The target is a helix-turn-helix domain protein from Pseudofrankia, and the sequence may represent a single domain of it.

Target sequence: MAANRTSTSVRTPLPHELREERRQAGRTQREVADEMDWSESKIYRIEKGEVGISTTDLKALLSYYRVTDEDRISYLIRMRRAGREAGPPGS

Starting antibody Fv, with VH and VL each numbered sequentially: VH: EVQLVESGGGLVQPGGSLRLSCAASGFTVSTGYMHWVRQAPGKGLEWVASIFHGLGLTYYADSVKGRFTISADTSKNTAYLQMNSLRAEDTAVYYCARVKTGFWFGTNAFAYWGQGTLVTVSS VL: DIQMTQSPSSLSASVGDRVTITCRASQSILDFLAWYQQKPGKAPKLLIYSASTLQSGVPSRFSGSRSGTDFTLTISSLQPEDFATYYCQQDDYTPFTFGQGTKVEIK

Predicted starting complex, target first:
Amino acid sequence: MAANRTSTSVRTPLPHELREERRQAGRTQREVADEMDWSESKIYRIEKGEVGISTTDLKALLSYYRVTDEDRISYLIRMRRAGREAGPPGS
Amino acid sequence: EVQLVESGGGLVQPGGSLRLSCAASGFTVSTGYMHWVRQAPGKGLEWVASIFHGLGLTYYADSVKGRFTISADTSKNTAYLQMNSLRAEDTAVYYCARVKTGFWFGTNAFAYWGQGTLVTVSS
Amino acid sequence: DIQMTQSPSSLSASVGDRVTITCRASQSILDFLAWYQQKPGKAPKLLIYSASTLQSGVPSRFSGSRSGTDFTLTISSLQPEDFATYYCQQDDYTPFTFGQGTKVEIK
Repeated sequence: MAANRTSTSVRTPLPHELREERRQAGRTQREVADEMDWSESKIYRIEKGEVGISTTDLKALLSYYRVTDEDRISYLIRMRRAGREAGPPGS
Repeated sequence: EVQLVESGGGLVQPGGSLRLSCAASGFTVSTGYMHWVRQAPGKGLEWVASIFHGLGLTYYADSVKGRFTISADTSKNTAYLQMNSLRAEDTAVYYCARVKTGFWFGTNAFAYWGQGTLVTVSS
Repeated sequence: DIQMTQSPSSLSASVGDRVTITCRASQSILDFLAWYQQKPGKAPKLLIYSASTLQSGVPSRFSGSRSGTDFTLTISSLQPEDFATYYCQQDDYTPFTFGQGTKVEIK
């Protein structure tokens, strides 16, 4: 959860954080796919942790969700790296 | 079918200006990123600028910041590169490029390229 | 900025040879690495994305791999149409830097 993102002993994986940001922004996966020019499968798999997200795609996604807090953005970018180190789902 | 067609290249003197166009079809220019990449004669590829028009995001290589402006016009489905204060080292073929579209995951690789337009900056 | 160091800058090979080209990122880019082929007078053509995934229509003799920040493009059996210049590119974040290129020439 966003409020506990830096201090919890249990790190919330980036895929879960992105799903929550989408839900808080009131967006469907279809709406995300249309805006990003992605397949709906891409956003689904990102939110399941099955595929990674590039830094520029993450920044675009957060911009679409109207996430403007630079500390929050930096935190999620760092969490992306940490989630990847815990085990890549496949290339 | 995705197509990208550049235009607007030509010969220009140092300090001059030129505007390149990238007419797009098969997708809406305001969704996702559009890119400009250049290649000086006999040299490698250099990324120049990117725009995500629908989100108001723009990015520039340090070599062109303050001189070049990337933009888009949704009604014409066209991206632009306005090049001001041109220098001899800006001489290159300029490509517009687009990431893989409609696909399921995980890449910003440039799957679609235009044919390129030559810009020559010479006295 | 992420520097992409590509080697060799050129190589000579015969049809049928196994060719290996390497690219090193100056910092982690995860799997966000692409390989392009370019022939004279033409736009680059995407071969491999996400470090190891073959683009549609690319022959299976092309493969890519990653070990940390080291990336490899392999052509298992070089064909006449493979004589070209090859570029790696990181596509994680701006600036989207390219390697210097590797020209593959006929021996």

All structures and binding outcomes described here come from computation rather than experiment.

Trial 1 makes two replacements in CDR-H3 of the starting design, which serves as the template: VH arginine 98 to isoleucine and VH glycine 106 to proline. VH Arg98 forms a salt bridge with target Asp37, while VH Gly106 only grazes target Lys42. Binding-wise, the variant is predicted to be severely impaired, and the template is kept. No reliable bound arrangement emerges. Isoleucine cannot pair with an acidic side chain, and proline may restrict the shape of the loop, but the two effects cannot be separated here.

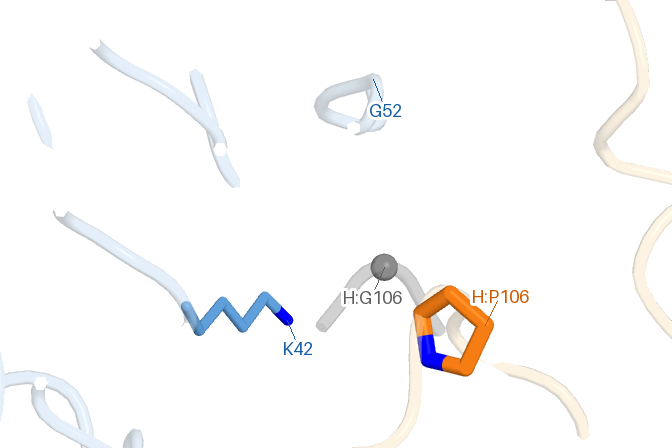
VH glycine 106 to proline is shown near target Lys42 and Gly52, with the old residue in gray, the new one in orange and target residues in blue. Each close-up shows one of several predicted models, with close polar atoms joined by dashes; a bond that most other predictions lack is treated as absent in the text.

Trial 2 changes VL aspartate 92 to valine in CDR-L3. The aspartate makes backbone-to-backbone hydrogen bonds with target Thr55 and Thr56, further hydrogen bonds to the backbone and side chain of Thr55, and a salt bridge with target Arg80. The modelled complex is likely much looser than with the template, so the replacement is dropped. The variant cannot be placed on the target with confidence. Valine has neither a charge nor a side-chain hydrogen-bond acceptor, which probably leaves this polar patch without a suitable partner.

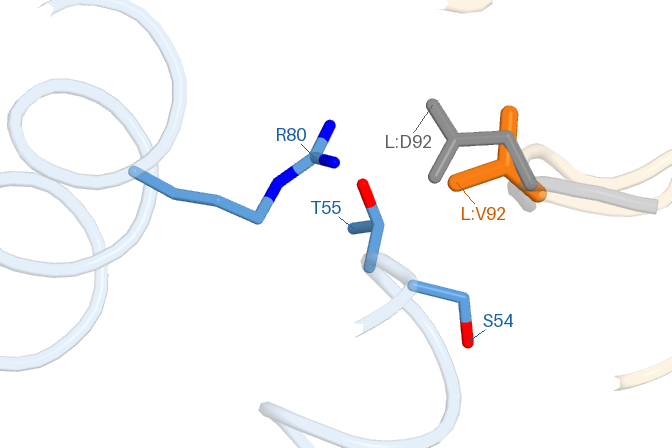
VL aspartate 92 to valine is overlaid on the template's pose, beside target Ser54, Thr55 and Arg80.

Trial 3 combines VL serine 52 to glutamine with VL aspartate 92 to tyrosine. VL Ser52, in CDR-L2, has no persistent contact with the target, whereas VL Asp92 engages target Thr55, Thr56 and Arg80. On the computed evidence, the pair is a large loss for binding and is not retained. The binding mode is again uncertain. Tyrosine can form hydrogen bonds, but it is bulky and uncharged and would give up the salt bridge. Position 92 is thus the likelier cause, although the glutamine may contribute.

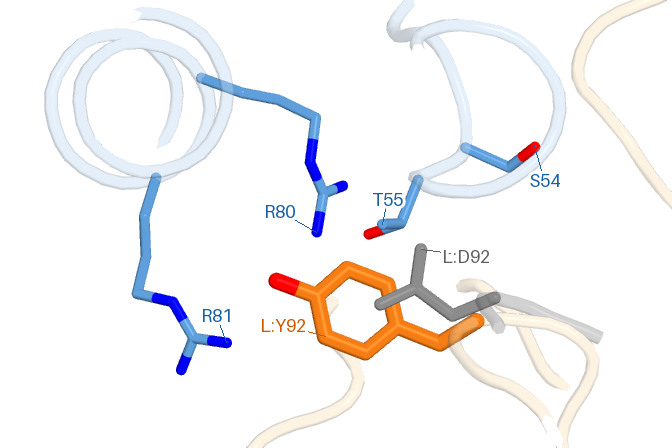
VL aspartate 92 to tyrosine is superimposed on the template's pose, with target Ser54, Thr55, Arg80 and Arg81.

Trial 4 replaces VL aspartate 92 with proline, at the same junction with target Thr55, Thr56 and Arg80. The variant is expected to bind the target far less avidly than the template, which stays in place. No dependable complex is obtained. Proline lacks a backbone NH and constrains the loop, but the feature it shares with valine and tyrosine is the missing carboxylate. Together, the three results suggest that this site needs a compact acidic side chain.

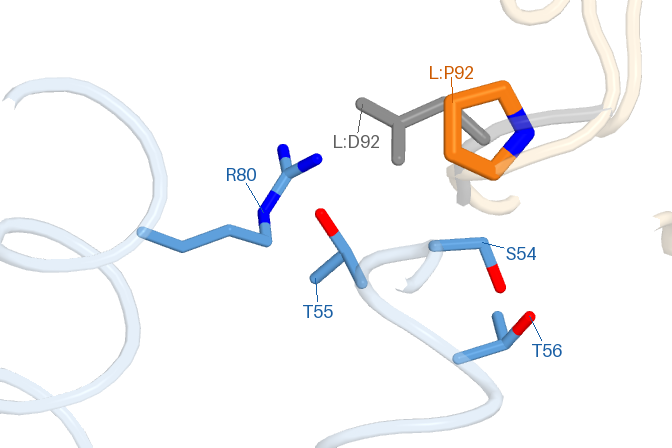
VL aspartate 92 to proline is laid over the template's pose, next to target Ser54, Thr55, Thr56 and Arg80.

Trial 5 changes VH phenylalanine 52 to tryptophan in CDR-H2, where the phenyl ring rests against target Glu35, Met36 and Ala60. According to the model, the replacement likely diminishes binding greatly, and it is set aside. The tryptophan keeps Met36 and Ala60 but loses Glu35. Its neighbours also suffer: VH Gly32 loses its backbone hydrogen bond with target Glu35, VH Leu55 separates from the same residue, and VH Tyr33 no longer touches target Ala60. The larger ring appears to push apart a closely fitted region.

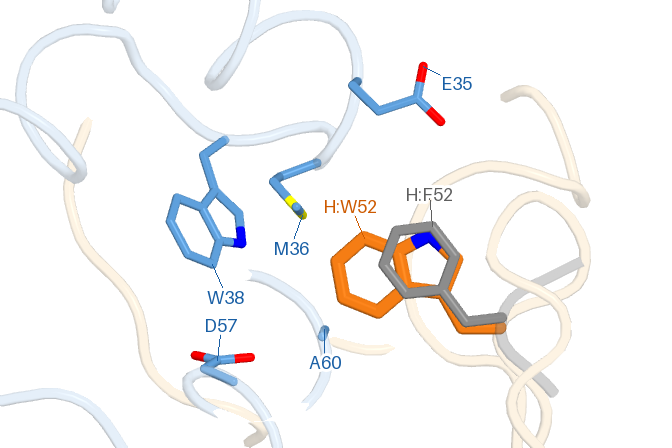
VH phenylalanine 52 to tryptophan is shown among target Glu35, Met36, Trp38, Asp57 and Ala60.

Trial 6 pairs VH glycine 32 to leucine with VL tyrosine 93 to valine. VH Gly32, in CDR-H1, forms the backbone hydrogen bond with target Glu35, and VL Tyr93, in CDR-L3, lies against target Thr55. Predicted binding is heavily impaired, so neither replacement is carried forward. The model finds no convincing placement for this variant. Leucine may crowd a close approach between two backbones, and valine offers less surface than tyrosine, but neither can be assigned the loss from this trial alone.

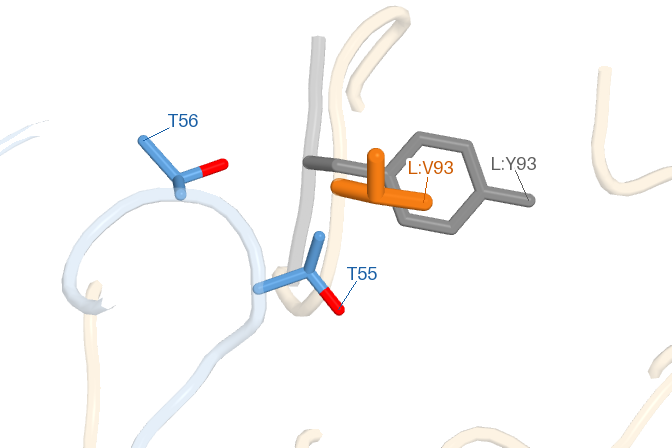
VL tyrosine 93 to valine is shown beside target Thr55 and Thr56.

Trial 7 changes VH tyrosine 59 to isoleucine in CDR-H2. The tyrosine makes only marginal contact with target Lys59. The predicted complex is likely looser than with the template, though the drop is smaller than in the preceding trials, and the tyrosine stays. The isoleucine has no stable target contact, and VH Tyr33 loses its hydrogen bond to the backbone of target Thr56. The ring at VH position 59 may help to position nearby binder residues, since its direct contact explains little.

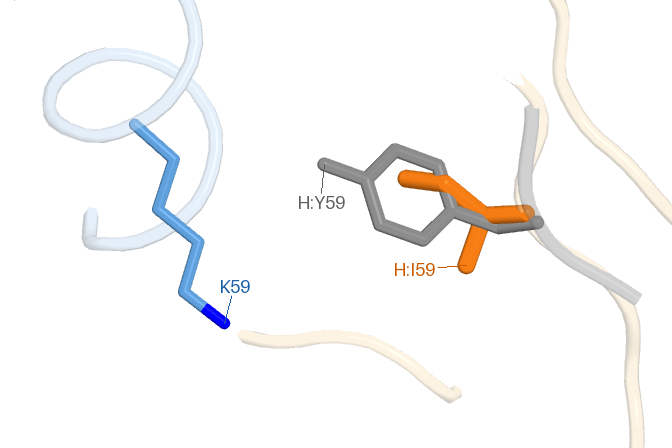
VH tyrosine 59 to isoleucine is shown with target Lys59.

Trial 8 changes VH glycine 32 to serine, at the backbone hydrogen bond with target Glu35. In the calculations this is a major loss for binding, and the template is unchanged. No trustworthy bound structure results. Serine could in principle make the same backbone bond, so the position probably has no room for even a small side chain, or needs a backbone conformation that favors glycine. Either explanation also fits the leucine variant of trial 6.

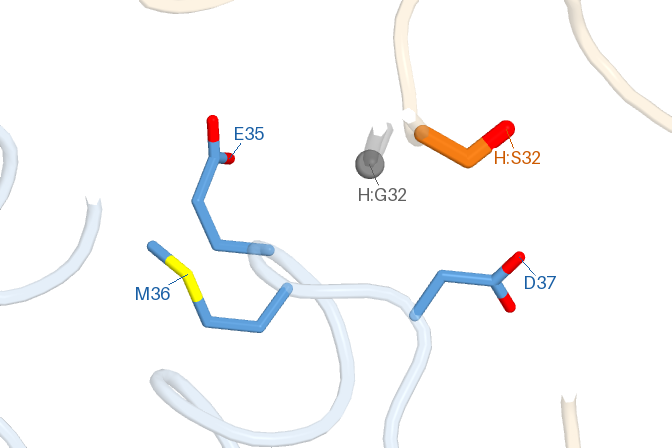
VH glycine 32 to serine is shown near target Glu35, Met36 and Asp37.

Trial 9 replaces VL phenylalanine 32 with histidine in CDR-L1. The phenylalanine lies across target Ile53 and Ser54, in a loop of the target. The variant is predicted to bind much less avidly than the template and is discarded. Histidine retains the contact with Ser54 but not with Ile53. Its smaller, more polar ring probably covers this loop less well.

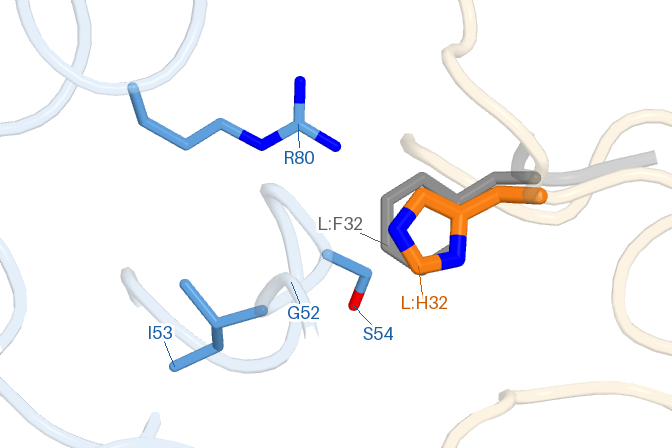
VL phenylalanine 32 to histidine is shown with target Gly52, Ile53, Ser54 and Arg80.

Trial 10 changes VL phenylalanine 32 to lysine, again opposite target Ile53 and Ser54. The model indicates that this likely diminishes binding sharply, so the phenylalanine remains. Lysine touches Ser54 and hydrogen-bonds to the backbone of target Gly52, but it too loses Ile53. Elsewhere, VH Leu55 gains contact with target Met36, VH Trp104 meets target Ser41, and VH Asn108 hydrogen-bonds to target Asp57. However, VH Gly32 and VH Phe52 both lose their hold on target Glu35. The Fv seems to shift without the six-membered ring, and the new contacts apparently do not compensate.

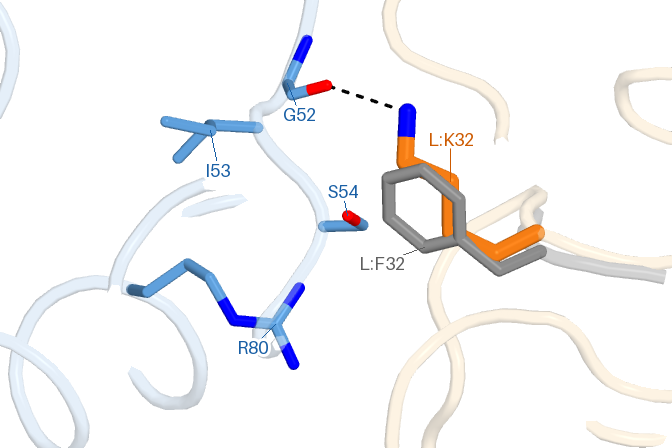
VL phenylalanine 32 to lysine is shown beside target Gly52, Ile53, Ser54 and Arg80.

Trial 11 changes VL serine 52 to glycine, at a CDR-L2 position with no lasting target contact. Binding-wise, the variant is predicted to be essentially unchanged, and the template is retained. Glycine makes no consistent contact either. The serine side chain appears dispensable, which fits the view that position 92 caused the loss in trial 3.

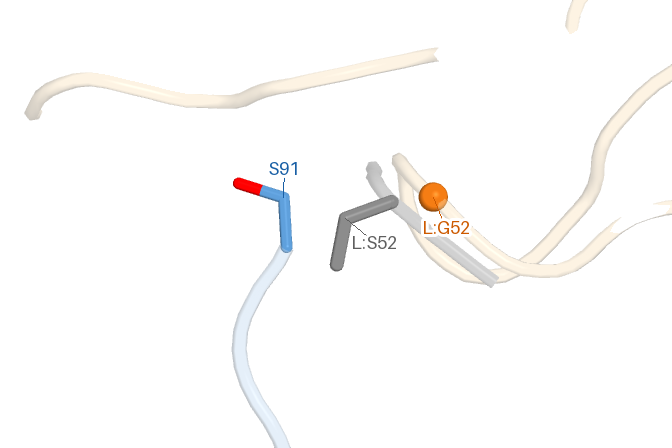
VL serine 52 to glycine is shown with target Ser91.

Trial 12 changes VH leucine 55 to proline in CDR-H2. The leucine fits against target Glu35, Ala60 and Tyr64. The complex is computed to be much looser than with the template, and the replacement is rejected. The variant has no well-defined position on the target. Proline probably cannot reach across these helical residues as leucine does, and it may also distort the binder loop.

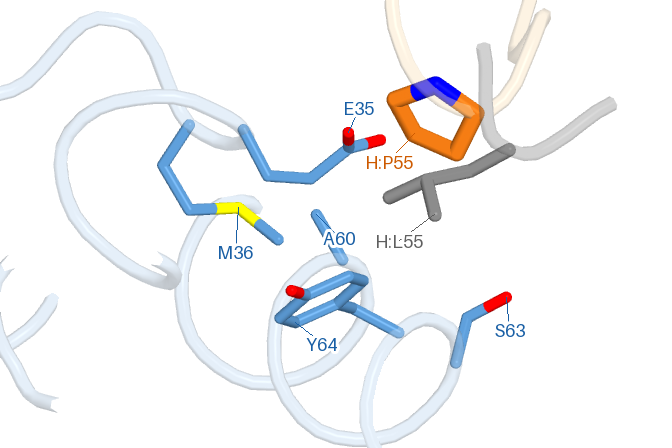
VH leucine 55 to proline is shown among target Glu35, Met36, Ala60, Ser63 and Tyr64.

Trial 13 changes VL tyrosine 93 to aspartate in CDR-L3, where the tyrosine rests on target Thr55. The replacement is a predicted gain for binding, and this variant becomes the template. The aspartate preserves the Thr55 contact and adds a salt bridge with target Lys59. Two contacts disappear, VH Tyr33 against target Thr56 and VH Phe105 against target Val51. The new charge pair plausibly outweighs them, and an aromatic ring seems unnecessary at this position.

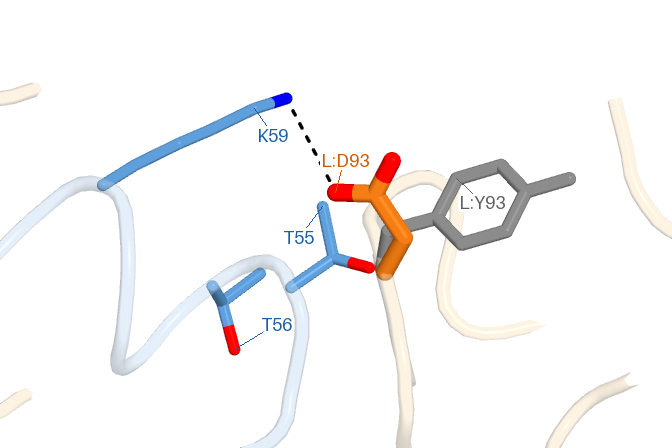
VL tyrosine 93 to aspartate is shown with target Thr55, Thr56 and Lys59.

Trial 14 combines VH tyrosine 33 to phenylalanine with VL phenylalanine 32 to tyrosine. In the template, VH Tyr33 of CDR-H1 hydrogen-bonds to the backbone of target Thr56 and touches target Ala60, while VL Phe32 covers target Ile53 and Ser54. The variant is expected to bind more avidly than the template and takes its place, carrying both replacements along with VL Asp93. VH Phe33 keeps Ala60 but gives up the hydrogen bond, which is evidently not essential in this setting. VL Tyr32 keeps both contacts and adds hydrogen bonds to the backbones of Ile53 and Ser54. Target Arg81 also joins in, through a hydrogen bond from the VL Ser28 backbone and a salt bridge with VL Asp92. Unlike histidine or lysine, tyrosine adds a polar group while preserving the six-membered ring. That may explain the gain, but neither replacement is tested alone.

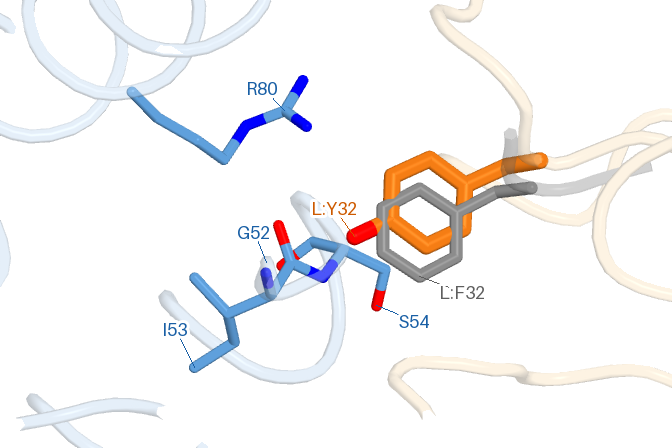
VL phenylalanine 32 to tyrosine is shown next to target Gly52, Ile53, Ser54 and Arg80.

Trial 15 changes VH glycine 102 to serine in CDR-H3. The glycine only brushes target Asp37 and Ser39. From what the model says, the replacement likely has little effect on binding, and it is not adopted. The serine backbone hydrogen-bonds to both the backbone and the side chain of Ser39. VH Arg98 also gains close packing with target Asp37, and VH Thr101 hydrogen-bonds to Asp37 and touches target Trp38. These added contacts do not account for the neutral result.

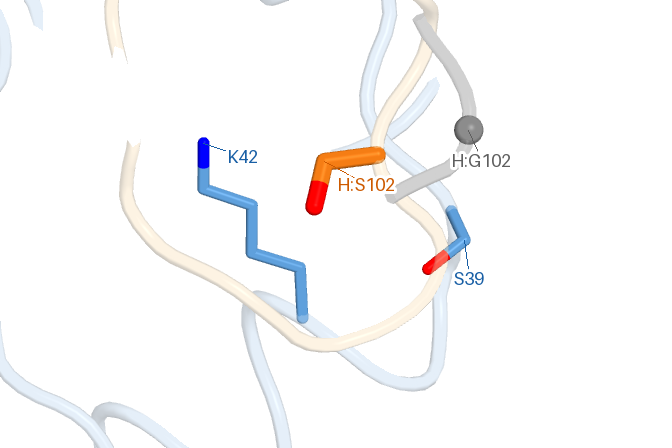
VH glycine 102 to serine is shown near target Ser39 and Lys42.

Trial 16 combines VH glycine 54 to serine with VL serine 52 to threonine. VH Gly54, in CDR-H2, lightly touches target Glu35, and VL Ser52 has no sustained target contact. Binding is predicted to be about the same, so the template stands. VH Ser54 forms a hydrogen bond with Glu35, while VL Thr52 remains unengaged. The new bond may merely substitute for one to water, which would yield little net benefit.

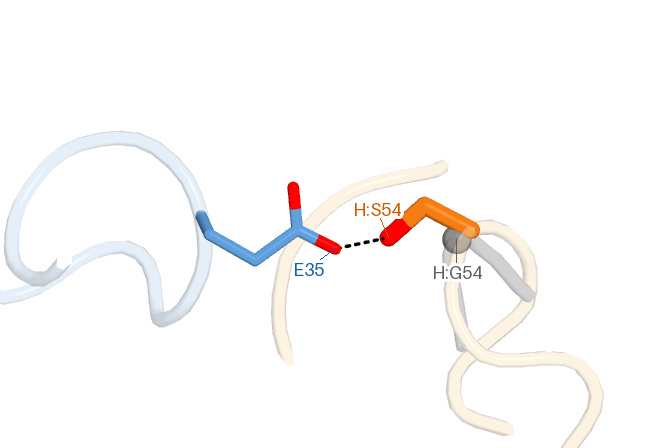
VH glycine 54 to serine is shown with target Glu35.

The best design overall is the variant from trial 14, which carries VH tyrosine 33 to phenylalanine, VL phenylalanine 32 to tyrosine and VL tyrosine 93 to aspartate. It is predicted to bind far better than the starting design, and its interface is modelled with confidence.

Final sequence: VH: EVQLVESGGGLVQPGGSLRLSCAASGFTVSTGFMHWVRQAPGKGLEWVASIFHGLGLTYYADSVKGRFTISADTSKNTAYLQMNSLRAEDTAVYYCARVKTGFWFGTNAFAYWGQGTLVTVSS VL: DIQMTQSPSSLSASVGDRVTITCRASQSILDYLAWYQQKPGKAPKLLIYSASTLQSGVPSRFSGSRSGTDFTLTISSLQPEDFATYYCQQDDDTPFTFGQGTKVEIK

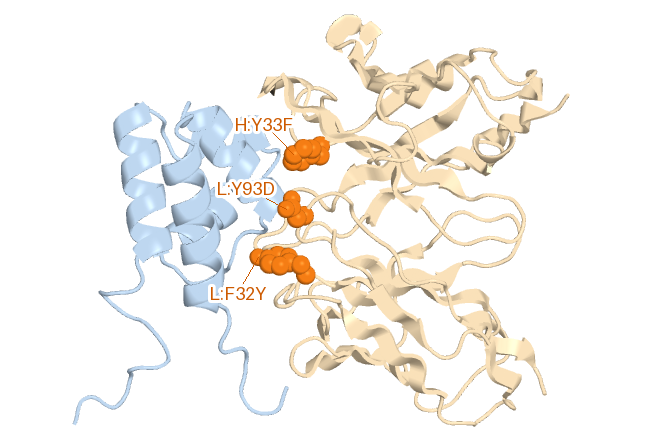
The whole final complex is shown with the target in pale blue, the binder in pale orange and the side chains that differ from the start as orange spheres.

For this target, the predictions favor acidic VL residues opposite its basic side chains. VL Asp92 pairs with target Arg80 and Arg81 while hydrogen-bonding to Thr55 and Thr56, and VL Asp93 pairs with target Lys59. VL Asp31 likewise meets target Arg84, although it is not varied. Over target Ile53 and Ser54, the favored residue at VL position 32 has a six-membered aromatic ring, with tyrosine preferred when accompanied by VH Phe33 against target Ala60.

On the VH side, the predictions favor a close fit around target Glu35, Met36, Ala60 and Tyr64: glycine at position 32 for the backbone hydrogen bond, phenylalanine at 52 and leucine at 55. VH Tyr59 is also worth keeping, as is the salt bridge from VH Arg98 to target Asp37, though the latter is tested only alongside another replacement.

The predictions argue against removing the acid at VL 92, placing histidine or lysine at VL 32, adding a side chain at VH 32, enlarging the ring at VH 52, or introducing proline at VH 55. Small replacements at VL 52, VH 54 and VH 102 appear tolerated but bring no predicted advantage, even where they add hydrogen bonds.